The target is an SLH domain-containing protein from Bacteroidota.

Target sequence: MNKYGLIAIKSTQNFKENYSITEIYSRTAQVIFDSKSSQEKSCPKATYLGLCEEGLVKGIPEGKYTRSIDNKAYAVKAIKILKQTSQTLFSPKELWEQLELGNKSHNSQMDVVLALWENGLIVN

Starting nanobody, numbered sequentially along the chain: QLQLVESGGGLVQAGGSMRLSCAASGSVSNYFMGWHRQAPGKQRELVAAIFGGYTVYDDSVKGRFTISRDNTKNTVYLQMNSLKVEDTAVYYCAREADGDLFSLYWGQGTQVTVSS

Predicted structure:
């Protein structure tokens, strides 16, 4: 698990309904990273917020949290694979390869998905 | 009020090893525990963390640093190997406040200086 997986778990655990999940994510990232570019890295952020939009993260209301279409789609597809193969342990790279996206580079999206999945934070 | 006390810092030559300890006045076993560092002129940054069965490392220290804990001694360790001049910083131990990462308890810090 990397720092982006940690941010996803802690954002979910620290969620408070009087703050948006986007605000909670940003505050969590500020604790973990010193640079704004790392705090705002689009692929893992859009992955997490995309799963939240779909109501797939326990305790987080569905809504509109990201403009990204692609990273949300990858995350949702990854969740479907994990549910169909619930006894299989994937590395982030292995799960990314299951998405069959050709030469598209993995950029911590599956670190987010797997951190939430392995910690029981994904809705059935 | 939780107290955290860091020890084990000092001067070390590049390529050397050092082990930091963080003694807590309360439990470490079910909490996020982190080692952060602040180099001169830089913001404090997370170096390593442990929670549940997981460990997390900054990319700059992966393969060189190892975080561990001894729950019976309420102590967290940072084993630092293959030290570099850029590892020079004040190292702080932190614990989350009852599952609240925004309200960390902090130690006073221990200086690590890596000379060439």
């Amino acid at each position: 698990m990397n720092k982006y997986g940690l941010i996803a778990i802690k954002s979910t655990q620290n969620f408070k309904e009087n703050y948006s999940i986007t605000e909670i994510y940003s505050r969590t990232a500020q604790v973990i990273f010193d640079s704004k570019s790392s705090q705002e890295k689009s692929c893992p952020k859009a992955t997490y917020l995309g799963l939240c939009e779909e109501g797939l993260v326990k305790g987080i209301p569905e809504g509109k949290y990201t403009r990204s279409i692609d990273n949300k789609a990858y995350a949702v597809k990854a969740i479907k694979i994990l549910k169909q193969t619930s006894q299989t342990l994937f590395s982030p790279k292995e799960l990314w390869e299951q998405l069959e996206l050709g030469n598209k580079s993995h950029n911590s999206q599956m670190d987010v998905v797997l951190a939430l999945w392995e910690n029981g934070l994904i809705v059935n | 009020q939780l107290q955290l006390v860091e020890s084990g810092g000092g001067l070390v030559q590049a390529g050397g090893s050092m082990r930091l300890s963080c003694a807590a006045s309360g439990s470490v076993s079910n909490y996020f525990m982190g080692w952060h560092r602040q180099a001169p002129g830089k913001q404090r940054e997370l170096v390593a963390a442990i929670f549940g069965g997981y460990t997390v490392y900054d990319d700059s220290v992966k393969g060189r640093f190892t975080i561990s804990r001894d729950n019976t001694k309420n102590t967290v360790y940072l084993q630092m190997n293959s030290l570099k001049v850029e590892d020079t910083a004040v190292y702080y131990c932190a614990r989350e406040a009852d599952g609240d990462l925004f309200s960390l308890y902090w130690g006073q810090g221990t200086q690590v200086t890596v000379s060439s």

Every structure and binding effect here is computed rather than measured, so read each as a prediction.

## D58->R in CDR2

Does D58->R help or hurt the nanobody's binding to the target?

Prediction: It hurts, so the starting design remains the running best. The binder's D58 forms a salt bridge with target K3. Arginine reverses the charge and pairs with target D34 instead, while binder L46 loses its backbone hydrogen bond to K3 and binder Y54 comes off target N119. The new bridge apparently cannot cover those losses.

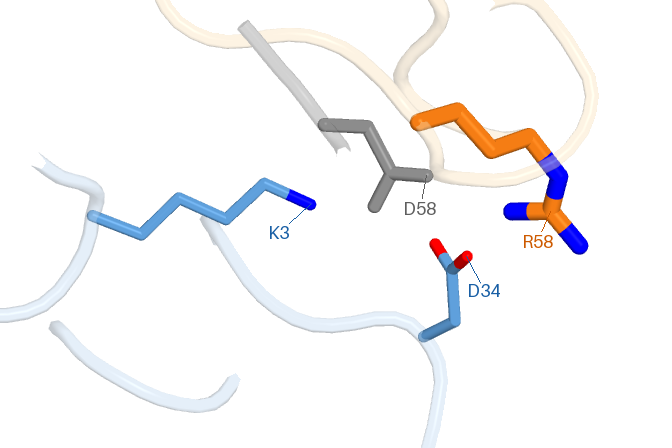
D58->R beside target K3 and D34, with the old side chain in gray, the new one in orange and target residues in blue. These views use one predicted model apiece and draw its polar contacts as dashes; the text goes by what most predictions agree on, which may be fewer bonds.

## Y57->D in CDR2

How does the Y57->D mutant compare with the running best in affinity?

Prediction: It falls short. Tyrosine and aspartate both only graze target K3, so the local contacts explain little. Binder F51 does lose its packing against target I9, which suggests an indirect effect on how CDR2 sits.

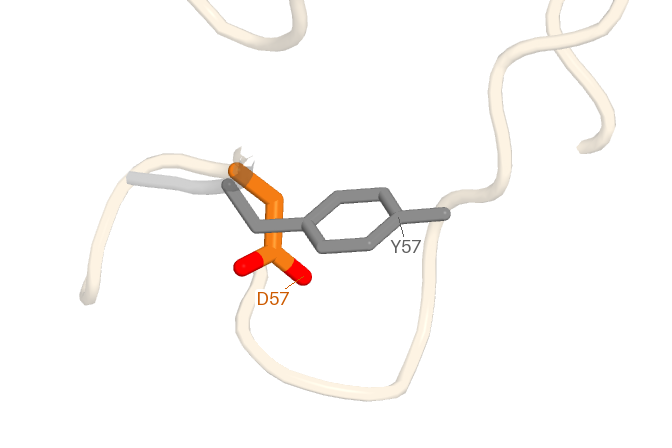
Y57->D, with no target residue close enough to draw.

## F102->R in CDR3

Which binds more tightly, the F102->R mutant or the running best?

Prediction: The running best, by far. The binder's F102 lies against target I24, R27 and T28, and with arginine there is no reliable model of the complex. A long, charged side chain may be hard to accommodate on this partly nonpolar patch.

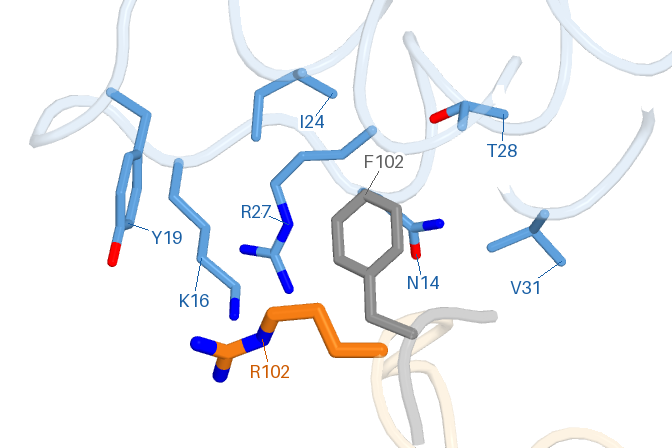
F102->R laid onto the earlier design's pose, with target residues including I24, R27 and T28.

## V56->E in CDR2

Does V56->E hurt binding or help it?

Prediction: It hurts badly. The binder's V56 nestles among target M1, N2, K3 and L6, whereas the mutant cannot be placed with confidence. Glutamate is longer than valine and prefers to keep its charge in water, both plausible problems in a close fit.

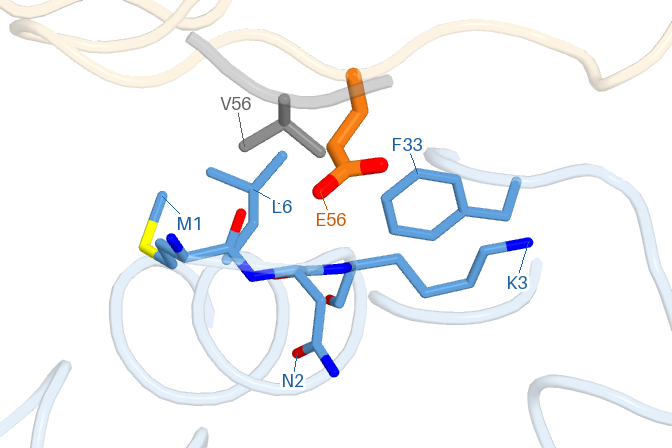
V56->E among target M1, N2, K3, L6 and F33.

## L104->D in CDR3

How does the affinity of the L104->D mutant stand against the running best?

Prediction: It falls far short. The binder's L104 only brushes target V31, yet the mutant has no convincing bound arrangement. So light a contact hardly explains the drop. Aspartate may be costly beside a nonpolar surface, or leucine may help shape CDR3.

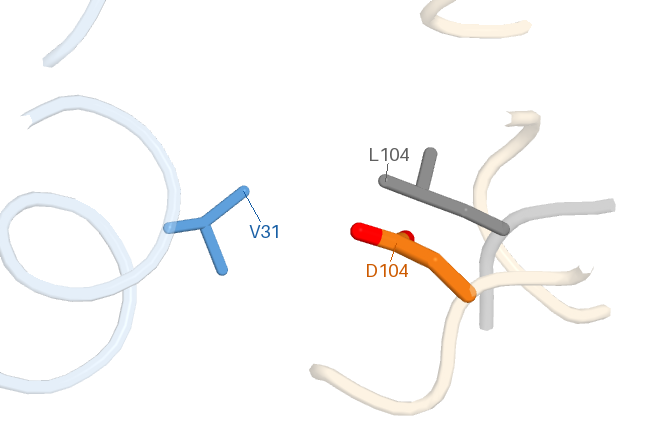
L104->D next to target V31.

## V56->A in CDR2

Between the V56->A mutant and the running best, which holds the target more tightly?

Prediction: Neither; they look equivalent, and valine stays. Alanine keeps the contact with target L6 but gives up M1, N2 and K3, while binder L104 settles against target V31. Valine's extra reach seems dispensable, which suggests that glutamate's trouble lies in what it adds.

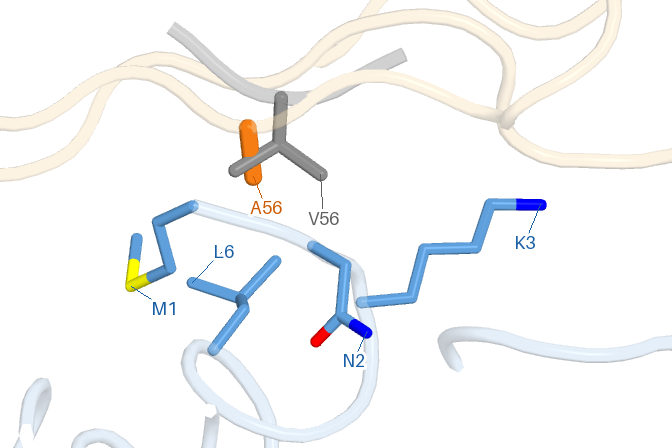
V56->A with target M1, N2, K3 and L6.

## F102->E in CDR3

Is F102->E a help or a hindrance to binding?

Prediction: A major hindrance. In place of the ring's packing against target I24, R27 and T28, there is no trustworthy complex. One might expect glutamate to pair with R27, but both charges fare poorly here, so simple repulsion is unlikely to be the whole story.

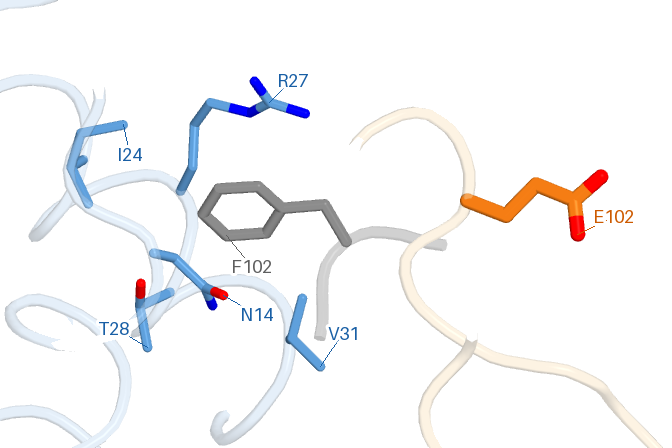
F102->E laid onto the earlier design's pose, near target N14, I24, R27, T28 and V31.

## V56->K in CDR2

Where does the V56->K mutant rank in affinity beside the running best?

Prediction: Far below it. Valine's fit against target M1, N2, K3 and L6 gives way to an uncertain placement. Lysine would bring a positive charge near K3, but since glutamate also does badly and alanine is tolerated, size may be the shared problem.

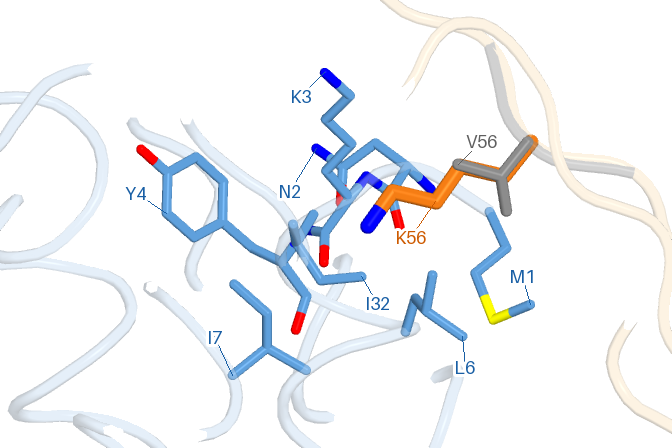
V56->K laid onto the earlier design's pose, with target residues including M1, N2, K3 and L6.

## F102->G in CDR3

Which is the tighter binder, the F102->G mutant or the running best?

Prediction: The mutant, by a wide margin, and it becomes the running best. Glycine gives up the ring's packing against target I24, R27 and T28 and only skims R27, Q30 and V31.

The gains appear elsewhere. Binder F32 now rests on target V31, and in the binder's framework H36 hydrogen bonds to target D34 while R44 packs against it, although binder F51 loses target I9. Removing the side chain, or making the loop more flexible, may let the nanobody seat itself better. Neither arginine nor glutamate would offer that freedom.

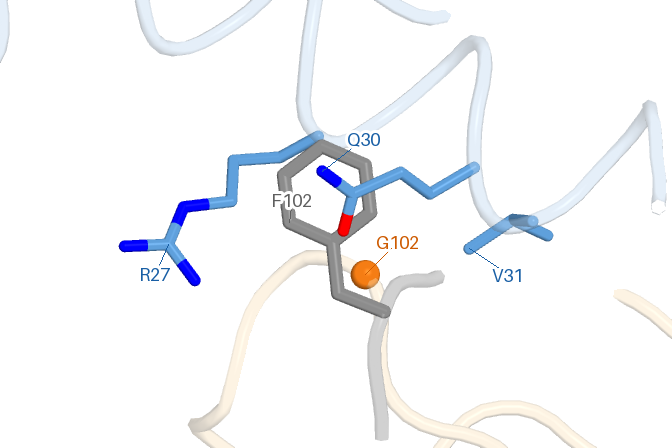
F102->G near target R27, Q30 and V31, with the old binder laid onto the new pose.

## T55->L in CDR2

With G102 carried forward in the binder, does T55->L help or hurt binding?

Prediction: Neither, so threonine stays. Both side chains make only glancing contact with target M1, leaving leucine little to bury. The hydrogen bond from binder H36 to target D34 disappears with no evident net cost.

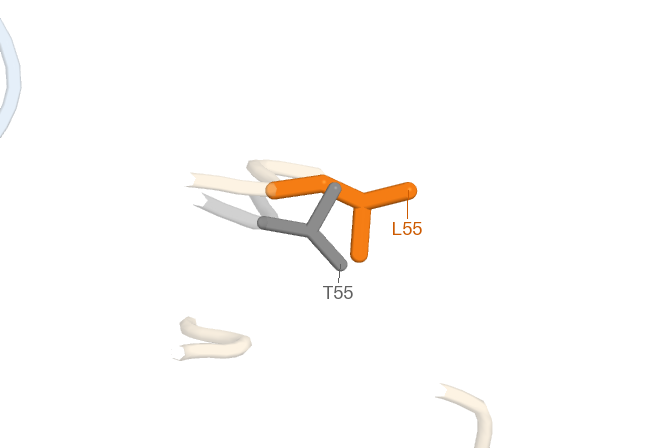
T55->L, with no target residue near enough to show.

## E96->R in CDR3

How does the E96->R mutant's affinity compare with that of the running best?

Prediction: It is far weaker. The binder's E96 makes a salt bridge with target K10, and the mutant yields no dependable bound structure. Arginine probably turns that attraction into repulsion between two positive charges.

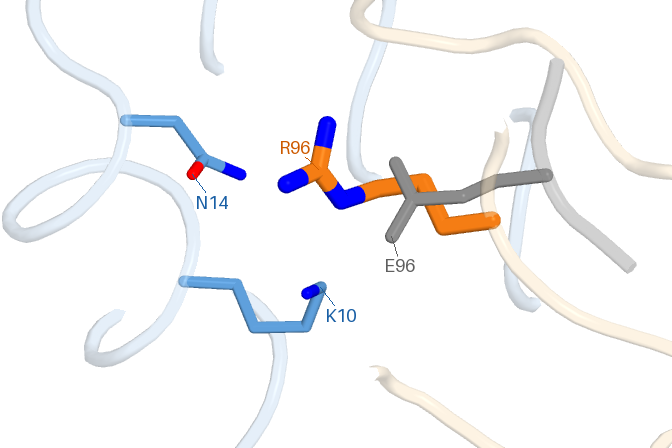
E96->R beside target K10 and N14.

## E96->Y in CDR3

Set the E96->Y mutant against the running best: which binds more tightly?

Prediction: The running best, by a long way. Tyrosine cannot replace the salt bridge to target K10, and the binder's placement becomes uncertain. Since a neutral residue also does badly, the negative charge itself seems to matter, though both replacements add bulk too.

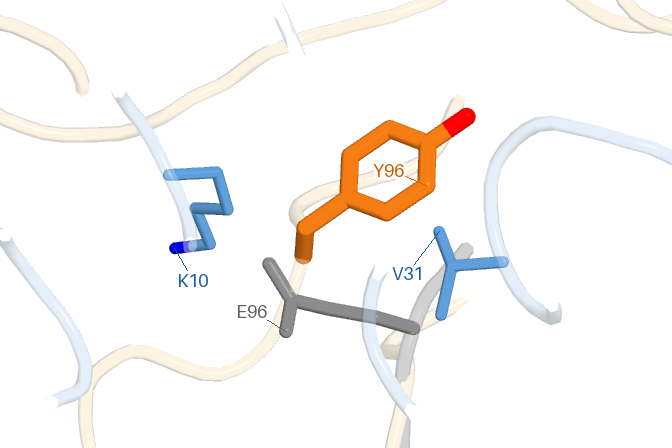
E96->Y with target K10 and V31.

## V56->I in CDR2

Does V56->I strengthen or weaken binding?

Prediction: It weakens it sharply. In the running best, valine sits against target N2, K3 and L6. Isoleucine adds just one carbon and no charge, yet no clear binding mode emerges. Together with the other swaps here, this points to a strict size limit.

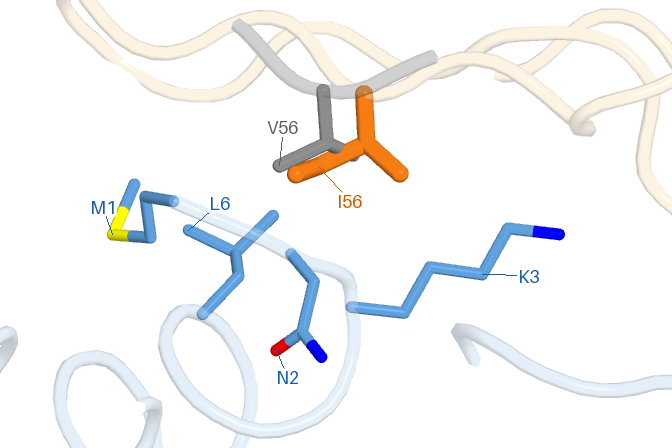
V56->I among target M1, N2, K3 and L6.

## Y54->I in CDR2

How does the Y54->I mutant fare against the running best in affinity?

Prediction: It trails far behind. The binder's Y54 lies along target M1, I9 and N119 and hydrogen bonds to N119. Isoleucine keeps M1 and I9 but loses N119, and the bond from binder H36 to target D34 also goes. Nonpolar contact alone seems insufficient where tyrosine offers both reach and a polar tip.

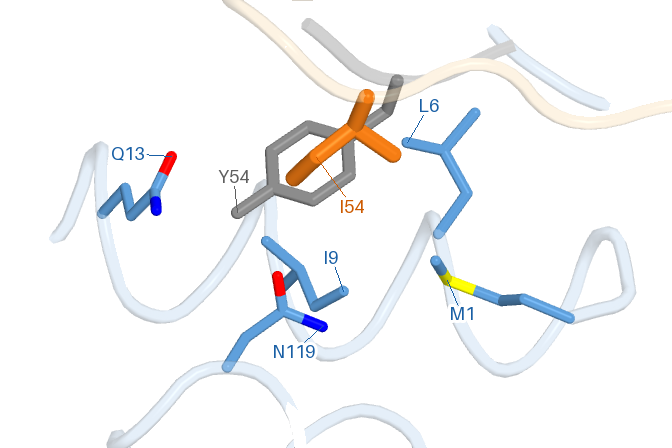
Y54->I with target M1, L6, I9, Q13 and N119.

## D58->Y in CDR2

Which grips the target more tightly, the D58->Y mutant or the running best?

Prediction: The running best, by a large margin. The swap removes the salt bridge to target K3 and leaves no credible model of the complex. Both replacements at this position give up that pairing, and arginine may suffer less because it finds another partner in target D34.

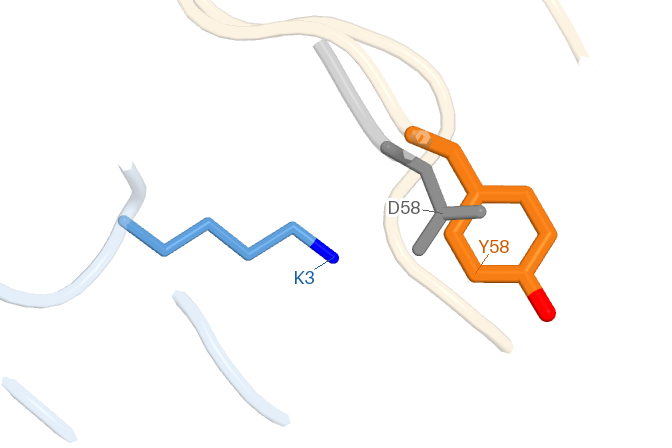
D58->Y next to target K3.

## F51->W in CDR2

Does F51->W hurt or help binding?

Prediction: It helps, and this mutant becomes the running best. Phenylalanine contacts target L6 and K10, while tryptophan trades L6 for I9 and Q13 and keeps K10. The larger ring probably covers more of the helix face, including the nonpolar stems of the lysine and glutamine.

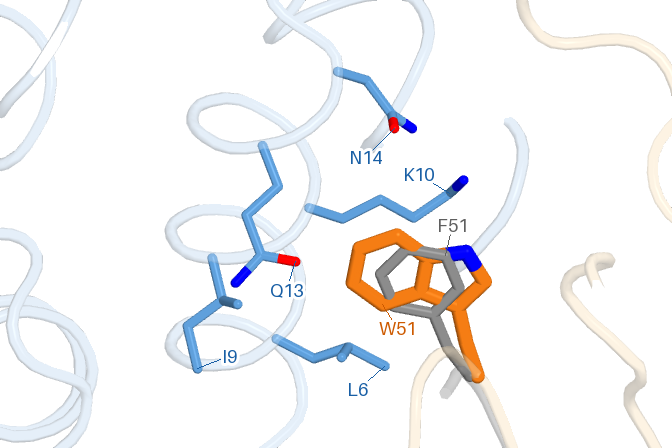
F51->W against target L6, I9, K10, Q13 and N14.

## F32->P in CDR1

With W51 and G102 both in the binder, how does the F32->P mutant compare with the running best in affinity?

Prediction: It falls far short, so phenylalanine stays. The binder's F32 rests on target V31 and I32, and the mutant has no well-defined place on the target. Proline removes the aromatic ring and constrains the backbone, and either change could be responsible.

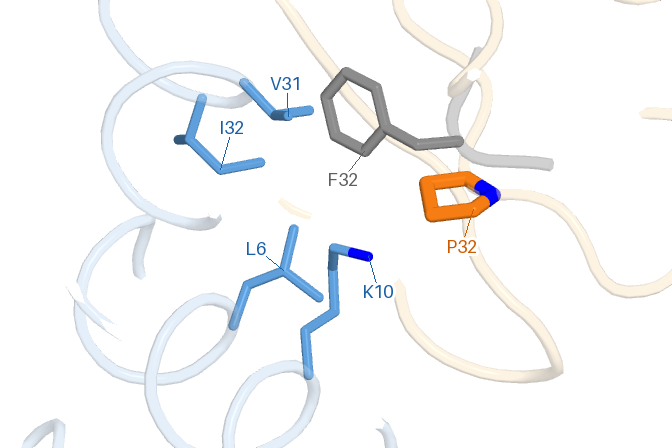
F32->P near target L6, K10, V31 and I32.

## What this target wants

The top-ranked design carries F51->W/F102->G. Its interface is modelled with confidence, and it is predicted to bind far better than the start.

Its sequence: QLQLVESGGGLVQAGGSMRLSCAASGSVSNYFMGWHRQAPGKQRELVAAIWGGYTVYDDSVKGRFTISRDNTKNTVYLQMNSLKVEDTAVYYCAREADGDLGSLYWGQGTQVTVSS

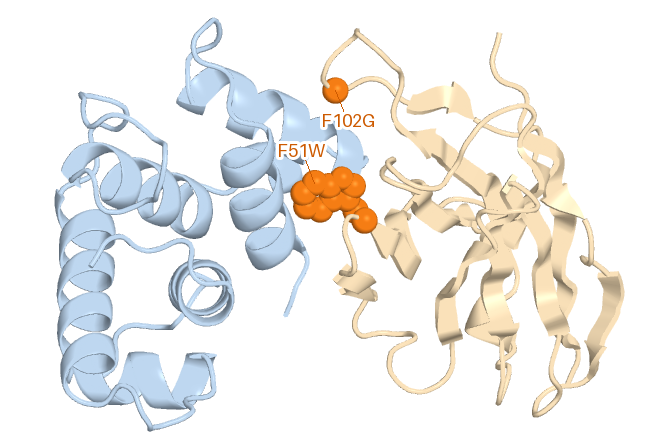
The whole final complex, with the target in pale blue, the binder in pale orange and the F51->W/F102->G swaps as orange spheres.

The predictions favor acidic side chains opposite the target's lysines, with binder D58 facing K3 and binder E96 facing K10. They also favor aromatic residues on the target's helices: binder F32 on V31 and I32, binder W51 across I9, K10 and Q13, and binder Y54 along M1, L6 and I9 with a hydrogen bond to N119. Leucine is much preferred to aspartate at binder position 104, beside target V31.

Elsewhere the predictions favor small residues. Binder position 56 accepts valine or alanine, and position 102 does best with glycine, even though phenylalanine makes more direct contact. The modelled framework takes part too, with binder H36, R44 and the L46 backbone engaging target D34, though no swap tests those positions.

The swaps to avoid, going by these models, are those that break either lysine salt bridge, remove the ring at binder position 32 or 54, enlarge position 56, put a charge at 102, or place aspartate at 57 or 104.